Researcher: An arginine near the C terminus of the copper chaperone PCu(A)C, from the Bacteroidota/Chlorobiota group, pairs with two aspartates of a designed nanobody.

Target: MLRKLFDTIARRNLSLGGVAALLLAACGTPQNHQTEEANGGITITQMWGTPGLAGRVSAAYGTIANHGTEPDSLITITSTAAPSIEVHQMVEQEGMMRMRGMKWPVVIAPGDSLALAPGGTHLMLMDLPQSLKVGDSITLRLRFARAGERGVRLAIGDRYLH

Starting nanobody: QVQLQESGGGLVQAGGSLRLSCAASGSIISDLDVDWDRQAPGKQRELVATIDIKGKPAYADSVKGRFTISRDNAKNTVYLQMNSLKPEDTAVYYCNAARDYYIDPSLAYWGQGTQVTVSS

In silico complex, binder last:
């Protein structure tokens, strides 16, 4: 009795078609692809520094981001342009903003960054053997515990952002 | 808030002298690091001299031995004594002041500048 199935099947409706849904959180997809993945998860961008006189200091700014899955530590920063380079932070003390040196190493958690900006955390190039002028360029060498050494160019610009 | 006014510029013959003043109002200049910068036409701005709150000066190599920066806290004023002037010293001279040397340009105060012209 096989003949009856085809003629009387009324299709009642498909209740739901659209399953929308693809919930995927590809966590950690970087939006800025310029240098992020090429550097083993460490990117160093927008580096610039201030002018400074011989025997004095200069400041440097930029962003150091850890796009990796493990913590990394900035162990040292060196340059032939300065005998000592420190990471300084701004802290509020007694109602005033004051500069304080951070201890080495500086840890950068996975997915985190070290923002070096005027009015915040920054590098200090100490005891300059020679003056740095607007238009000069120097090389910084940043050493990370996991990512290894990175050389970056530091352009000396107007220390007041006009 | 804090306002800075430069004065003492002018026209001078090579080998001459000028004294620039940076007078502060609205705050105490003794609490601020003070710099003199200069900019000649078509050139980058140049840091010329600095004096910190302890009165310790520093100079660009191009002016060392000829220029002297000093402060007079009683007059709320910083000076730049410029001796043995050269045509290369022709520029607009700016003073600026900030707490804690270089740490926050947004907290720095700038003057309007004073013209120095050195004829040969």
């Amino acid at each position: 009795m096989l003949r009856k199935l085809f003629d009387t099947i009324a299709r009642r409706n498909l209740s739901l078609g659209g399953v929308a849904a693809l919930l995927l959180a590809a966590c950690g997809t970087p939006q800025n692809h310029q240098t992020e993945e090429a550097n083993g998860g460490i990117t160093i961008t927008q580096m610039w520094g201030t002018p400074g006189l011989a025997g004095r200091v200069s400041a440097a700014y930029g962003t150091i981001a850890n796009h990796g899955t493990e913590p990394d530590s900035l162990i040292t920063i060196t340059s032939t342009a300065a005998p000592s380079i420190e990471v300084h932070q701004m802290v509020e003390q007694e109602g005033m903003m004051r500069m304080r040196g951070m201890k080495w190493p500086v840890v950068i958690a996975p997915g985190d960054s070290l923002a070096l900006a005027p009015g915040g955390t920054h590098l200090m190039l100490m005891d300059l053997p020679q003056s740095l002028k607007v238009g000069d360029s120097i090389t910084l060498r940043l050493r990370f515990a996991r990512a290894g050494e990175r050389g970056v160019r530091l352009a000396i610009g107007d220390r007041y952002l006009h | 808030q804090v306002q800075l006014q430069e004065s003492g510029g002018g026209l001078v013959q090579a080998g001459g002298s000028l004294r620039l003043s940076c007078a502060a109002s609205g705050s105490i200049i003794s609490d601020l690091d003070v710099d003199w910068d200069r900019q000649a036409p078509g050139k980058q701005r140049e840091l010329v001299a600095t004096i910190d709150i302890k009165g310790k000066p520093a100079y660009a190599d191009s002016v060392k031995g000829r220029f002297t920066i000093s402060r007079d806290n009683a007059k709320n004023t910083v000076y730049l004594q410029m001796n043995s002037l050269k045509p290369e010293d022709t520029a607009v001279y700016y003073c600026n002041a900030a707490r804690d040397y270089y740490i926050d340009p947004s907290l720095a105060y700038w003057g309007q500048g004073t013209q120095v012209t050195v004829s040969s």

Modeller: That is the target's Arg159, meeting the binder's Asp35 and Asp37; numbering is sequential, not antibody-style. Every structure and effect here is computed, with no experimental confirmation. Mutations always go into the parent, the best binder so far.

Researcher: Binder Ala58, in CDR2, rests against target Leu53 and Arg56. Ala58 to Gln: keep or cut?

Modeller: Cut; predicted binding worsens sharply. No reliable pose emerges. A polar amide may suit leucine's greasy surface poorly.

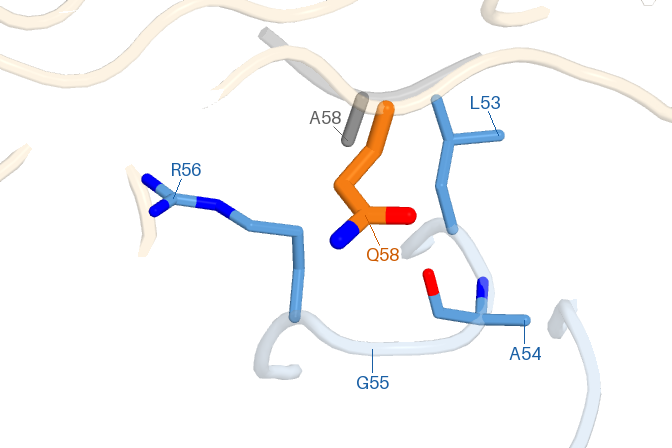
Ala58 to Gln near target Leu53 and Arg56, with the old side chain gray, the new orange and the target blue. Only one of the repeated predictions is pictured each time, with dashes for its possible hydrogen bonds; some don't hold up in repeat predictions, and the text doesn't count them.

Researcher: Binder Tyr59 only grazes target Leu53. Does Tyr59 to Leu strengthen binding?

Modeller: No, predicted binding stays about the same. Leucine grazes it too, so the ring seems dispensable.

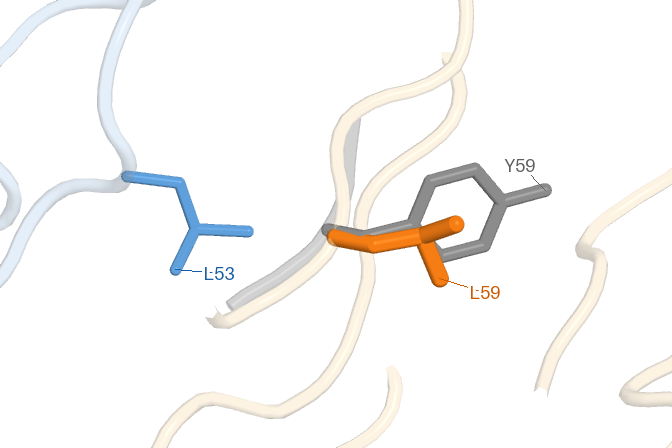
Tyr59 to Leu beside target Leu53.

Researcher: Tighter or looser after Ala58 to Phe, against target Leu53 and Arg56?

Modeller: Tighter, as modelled, making this the parent. Phenylalanine keeps both contacts and adds target Gly55; a flat ring plausibly covers leucine and arginine well. Target Arg56 trades hydrogen bonds with binder Lys56 and Pro57 for a salt bridge with binder Asp33.

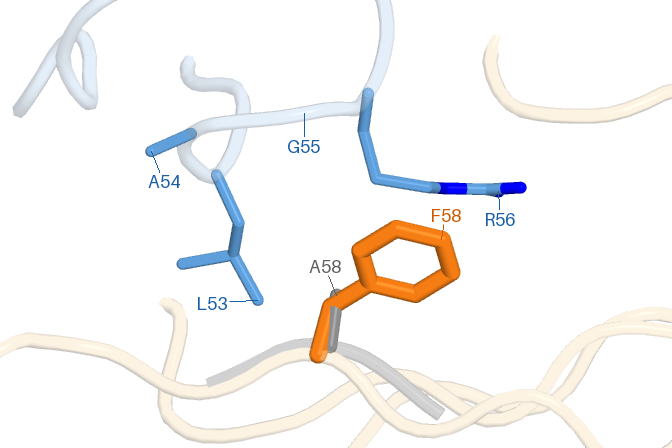
Ala58 to Phe near target Leu53, Gly55 and Arg56.

Researcher: In CDR3, Ile103 touches target Met99, His122 and Met124, with a backbone hydrogen bond to Tyr61. Your call on Ile103 to Asp?

Modeller: Keep; predicted binding improves, and this becomes the parent. Aspartate retains Met99 and makes a backbone hydrogen bond to His122. Binder Pro105 gains target Thr50 and Arg159, and binder Ser106 gains target Tyr61, so the benefit may come from reseating the loop.

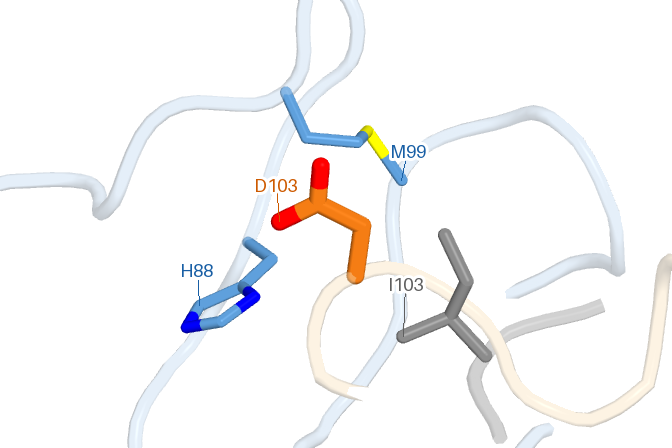
Ile103 to Asp near target His88 and Met99, with the old binder laid onto the new pose.

Researcher: Does Tyr59 to Ile, at the edge of target Leu53, strengthen binding?

Modeller: No, predicted binding gets much weaker, with no trustworthy pose. Since leucine was tolerated, branching next to the backbone may be the trouble.

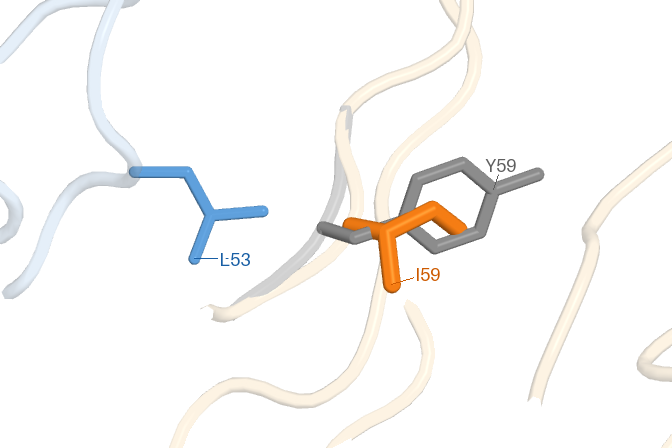
Tyr59 to Ile beside target Leu53, laid onto the parent's pose.

Researcher: CDR3's Ala108 makes no lasting target contact. Tighter or looser after Ala108 to Arg?

Modeller: Neither, in the prediction. Arginine lies against target Arg159, where like charges may offset the packing. Binder Tyr102 gains target Met97, while Asp103 loses target Met99 and His122. The parent stays.

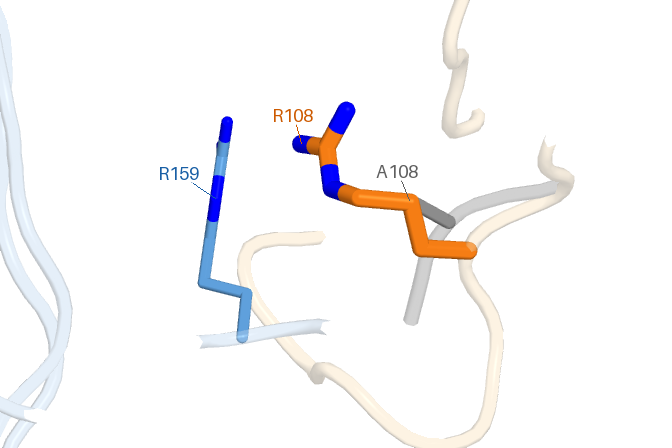
Ala108 to Arg beside target Arg159.

Researcher: Asp33, in CDR1, forms a salt bridge with target Arg56. Keep or cut Asp33 to Glu together with Ala108 to Arg?

Modeller: Indifferent; predicted binding is flat. Glutamate preserves the bridge and Arg108 again meets target Arg159. Either acid apparently serves at 33.

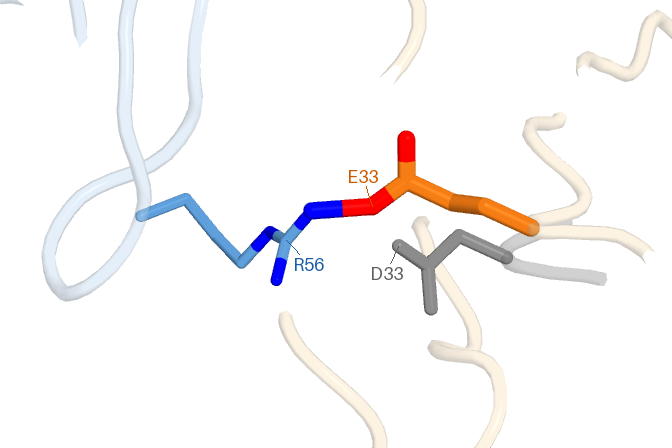
Asp33 to Glu beside target Arg56.

Researcher: Binder Tyr101 leans on target Arg56 and Val57, and Asp103 on Met99 and His122. Does Tyr101 to Asp with Asp103 to Ile strengthen binding?

Modeller: No, predicted binding gets weaker. Asp101 only brushes Arg56, Ile103 moves to target Arg159, and binder Asp104 loses target Tyr61 and His122. The loop seems displaced, though this design cannot separate the two mutations.

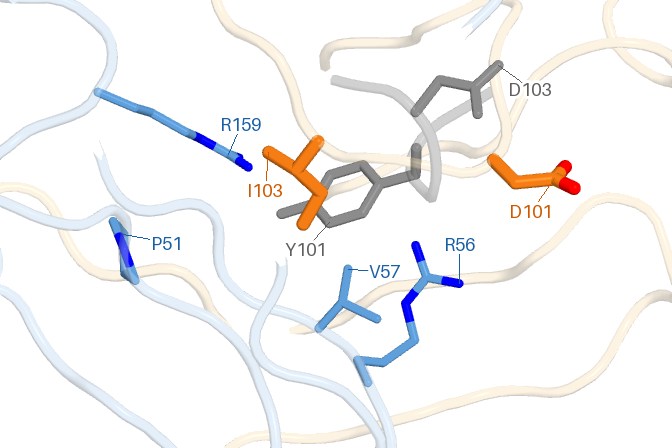
Tyr101 to Asp and Asp103 to Ile near target Arg56, Val57 and Arg159, with the old binder laid onto the new pose.

Researcher: Tighter or looser after Tyr59 to Glu, on the fringe of target Leu53?

Modeller: Far looser, as computed. Glutamate still grazes Leu53, but binder Arg45 loses its salt bridge to target Asp158, and Pro105 loses target Thr50 and Arg159. The local contact doesn't explain this; position 59 may support the binder's own shape.

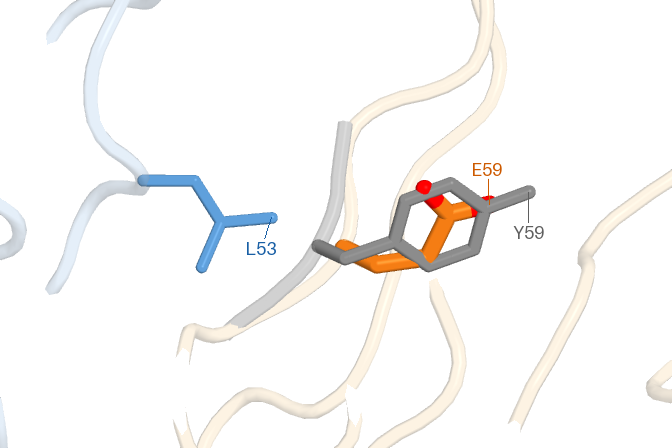
Tyr59 to Glu beside target Leu53.

Researcher: Binder Ser106 hydrogen-bonds to target Tyr61 and touches Pro118. Your call on Ser106 to Gly?

Modeller: Indifferent; modelled binding is level. Glycine bonds to Tyr61 through its backbone, which may make the hydroxyl unnecessary. The parent stays.

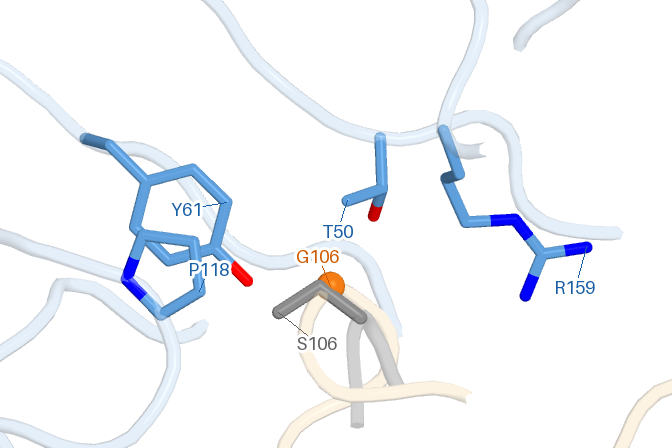
Ser106 to Gly near target Tyr61 and Pro118.

Researcher: Does Asp103 to Leu, by target Met99 and His122, strengthen binding?

Modeller: No, it is predicted to weaken it. Leucine leaves both and merely skims target Arg159, while binder Asp104 again loses target Tyr61 and His122. Despite the nearby methionines, a larger greasy side chain seems to unseat this loop.

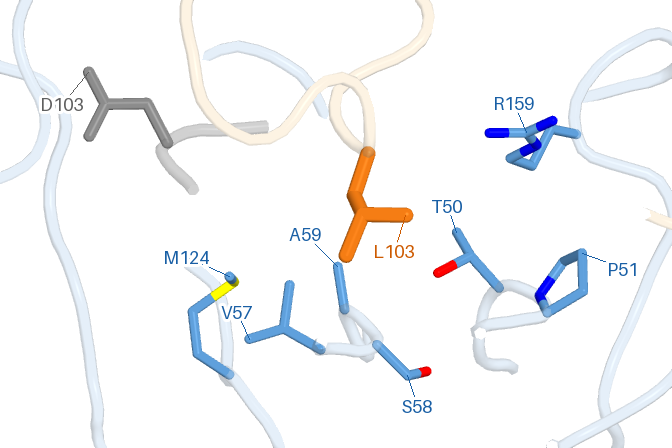
Asp103 to Leu near target Met124 and Arg159, with the old binder laid onto the new pose.

Researcher: Tighter or looser after Tyr101 to Asp alone, replacing the ring on target Arg56 and Val57?

Modeller: Neither, by prediction. Aspartate gives up those contacts and just reaches target Met99. That points to Ile103 as the likelier cause of the earlier pair's decline.

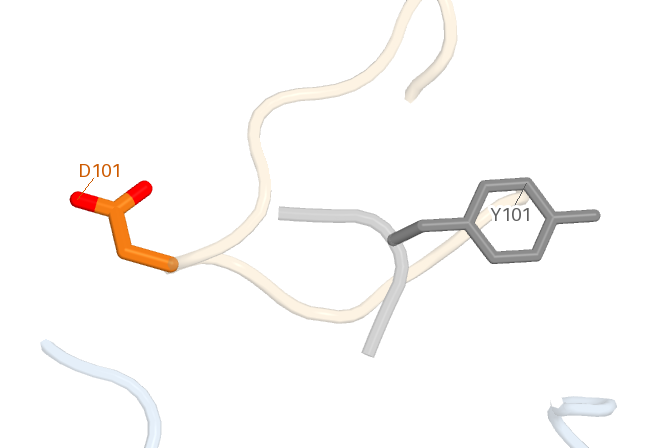
Tyr101 to Asp, with the old binder laid onto the new pose and no target residue close enough to draw.

Researcher: Binder Ser106 holds target Tyr61 and Pro118, while Ala108 has no steady partner. Keep or cut Ser106 to Gly with Ala108 to Arg?

Modeller: Keep; predicted binding improves, giving a new parent. Gly106 bonds to Tyr61 through its backbone, Arg108 lies against target Arg159, and binder Leu47 gains target Pro51. Neither mutation helped alone. Perhaps glycine's flexibility lets arginine settle, but the contacts don't establish that.

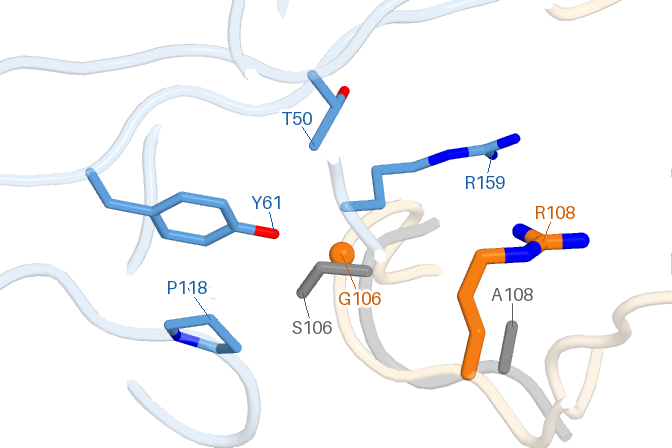
Ser106 to Gly and Ala108 to Arg near target Tyr61, Pro118 and Arg159.

Researcher: Binder Phe58 covers target Leu53, Gly55 and Arg56, and Tyr59 grazes Leu53. Does Phe58 to Trp with Tyr59 to Ile strengthen binding?

Modeller: No, predicted binding is far weaker. Tryptophan keeps only Leu53, isoleucine has no steady contact, and binder Asp33 loses its bridge to Arg56. Ile59 was already damaging alone, so tryptophan cannot be judged separately.

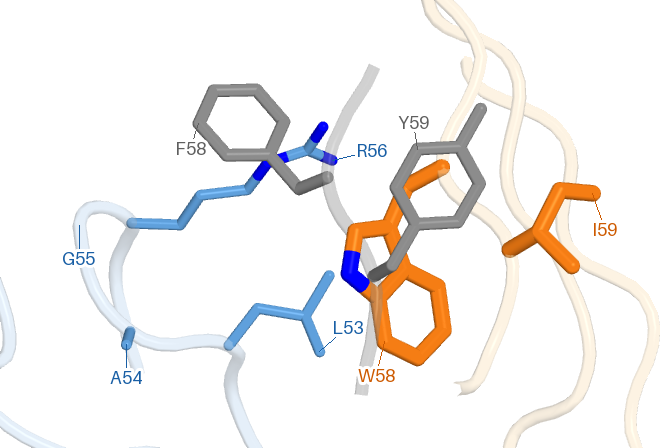
Phe58 to Trp and Tyr59 to Ile near target Leu53, Gly55 and Arg56.

Researcher: CDR2's Asp52 now scarcely reaches target Arg56. Tighter or looser after Asp52 to Thr?

Modeller: Neither, as modelled. Threonine rests on Arg56 while binder Thr50 loses that contact, possibly an even trade.

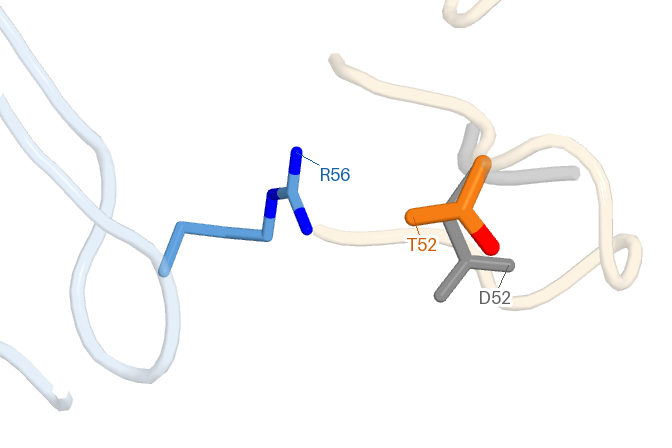
Asp52 to Thr beside target Arg56.

Researcher: Binder Tyr59 skims target Leu53, and Asp103 touches target Met99. Your call on Tyr59 to Leu with Asp103 to Val?

Modeller: Indifferent; predicted binding is flat. Leucine still skims Leu53, and valine brushes target Met99 and Met124. In this parent, charge at 103 seems inessential; compactness may matter more.

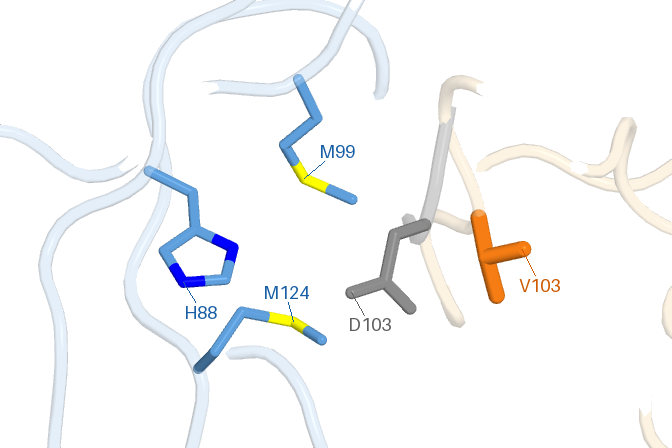
Asp103 to Val near target Met99 and Met124.

Researcher: Which design comes out best?

Modeller: The one carrying Phe58, Asp103, Gly106 and Arg108. It is predicted to bind far better than the start, with a confidently modelled interface.

Final nanobody: QVQLQESGGGLVQAGGSLRLSCAASGSIISDLDVDWDRQAPGKQRELVATIDIKGKPFYADSVKGRFTISRDNAKNTVYLQMNSLKPEDTAVYYCNAARDYYDDPGLRYWGQGTQVTVSS

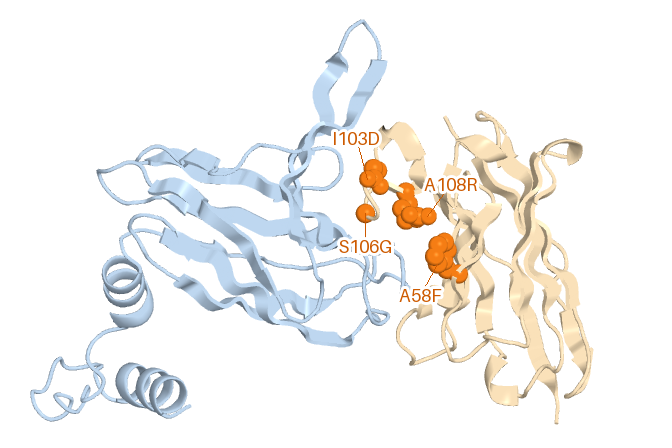
The final complex, with the target pale blue, the binder pale orange and side chains changed from the start as orange spheres.

Researcher: What does this target want from a binder?

Modeller: The predictions favor acids facing its arginines, binder Asp33 at Arg56 and Asp35 and Asp37 at Arg159, and a nonpolar cover of Leu47 and Phe58 over target Leu53. Binder Arg45 and Trp110 meet target Asp158 and Tyr160. Of those binder positions, only 33 and 58 are tested.

In CDR3, they favor a compact residue at 103, Asp104 bonding to target Tyr61, Pro105 against target Met124, and Gly106 paired with Arg108. They disfavor glutamine at 58, leucine or isoleucine at 103, and isoleucine or glutamate at 59, a position that matters despite hardly touching the target.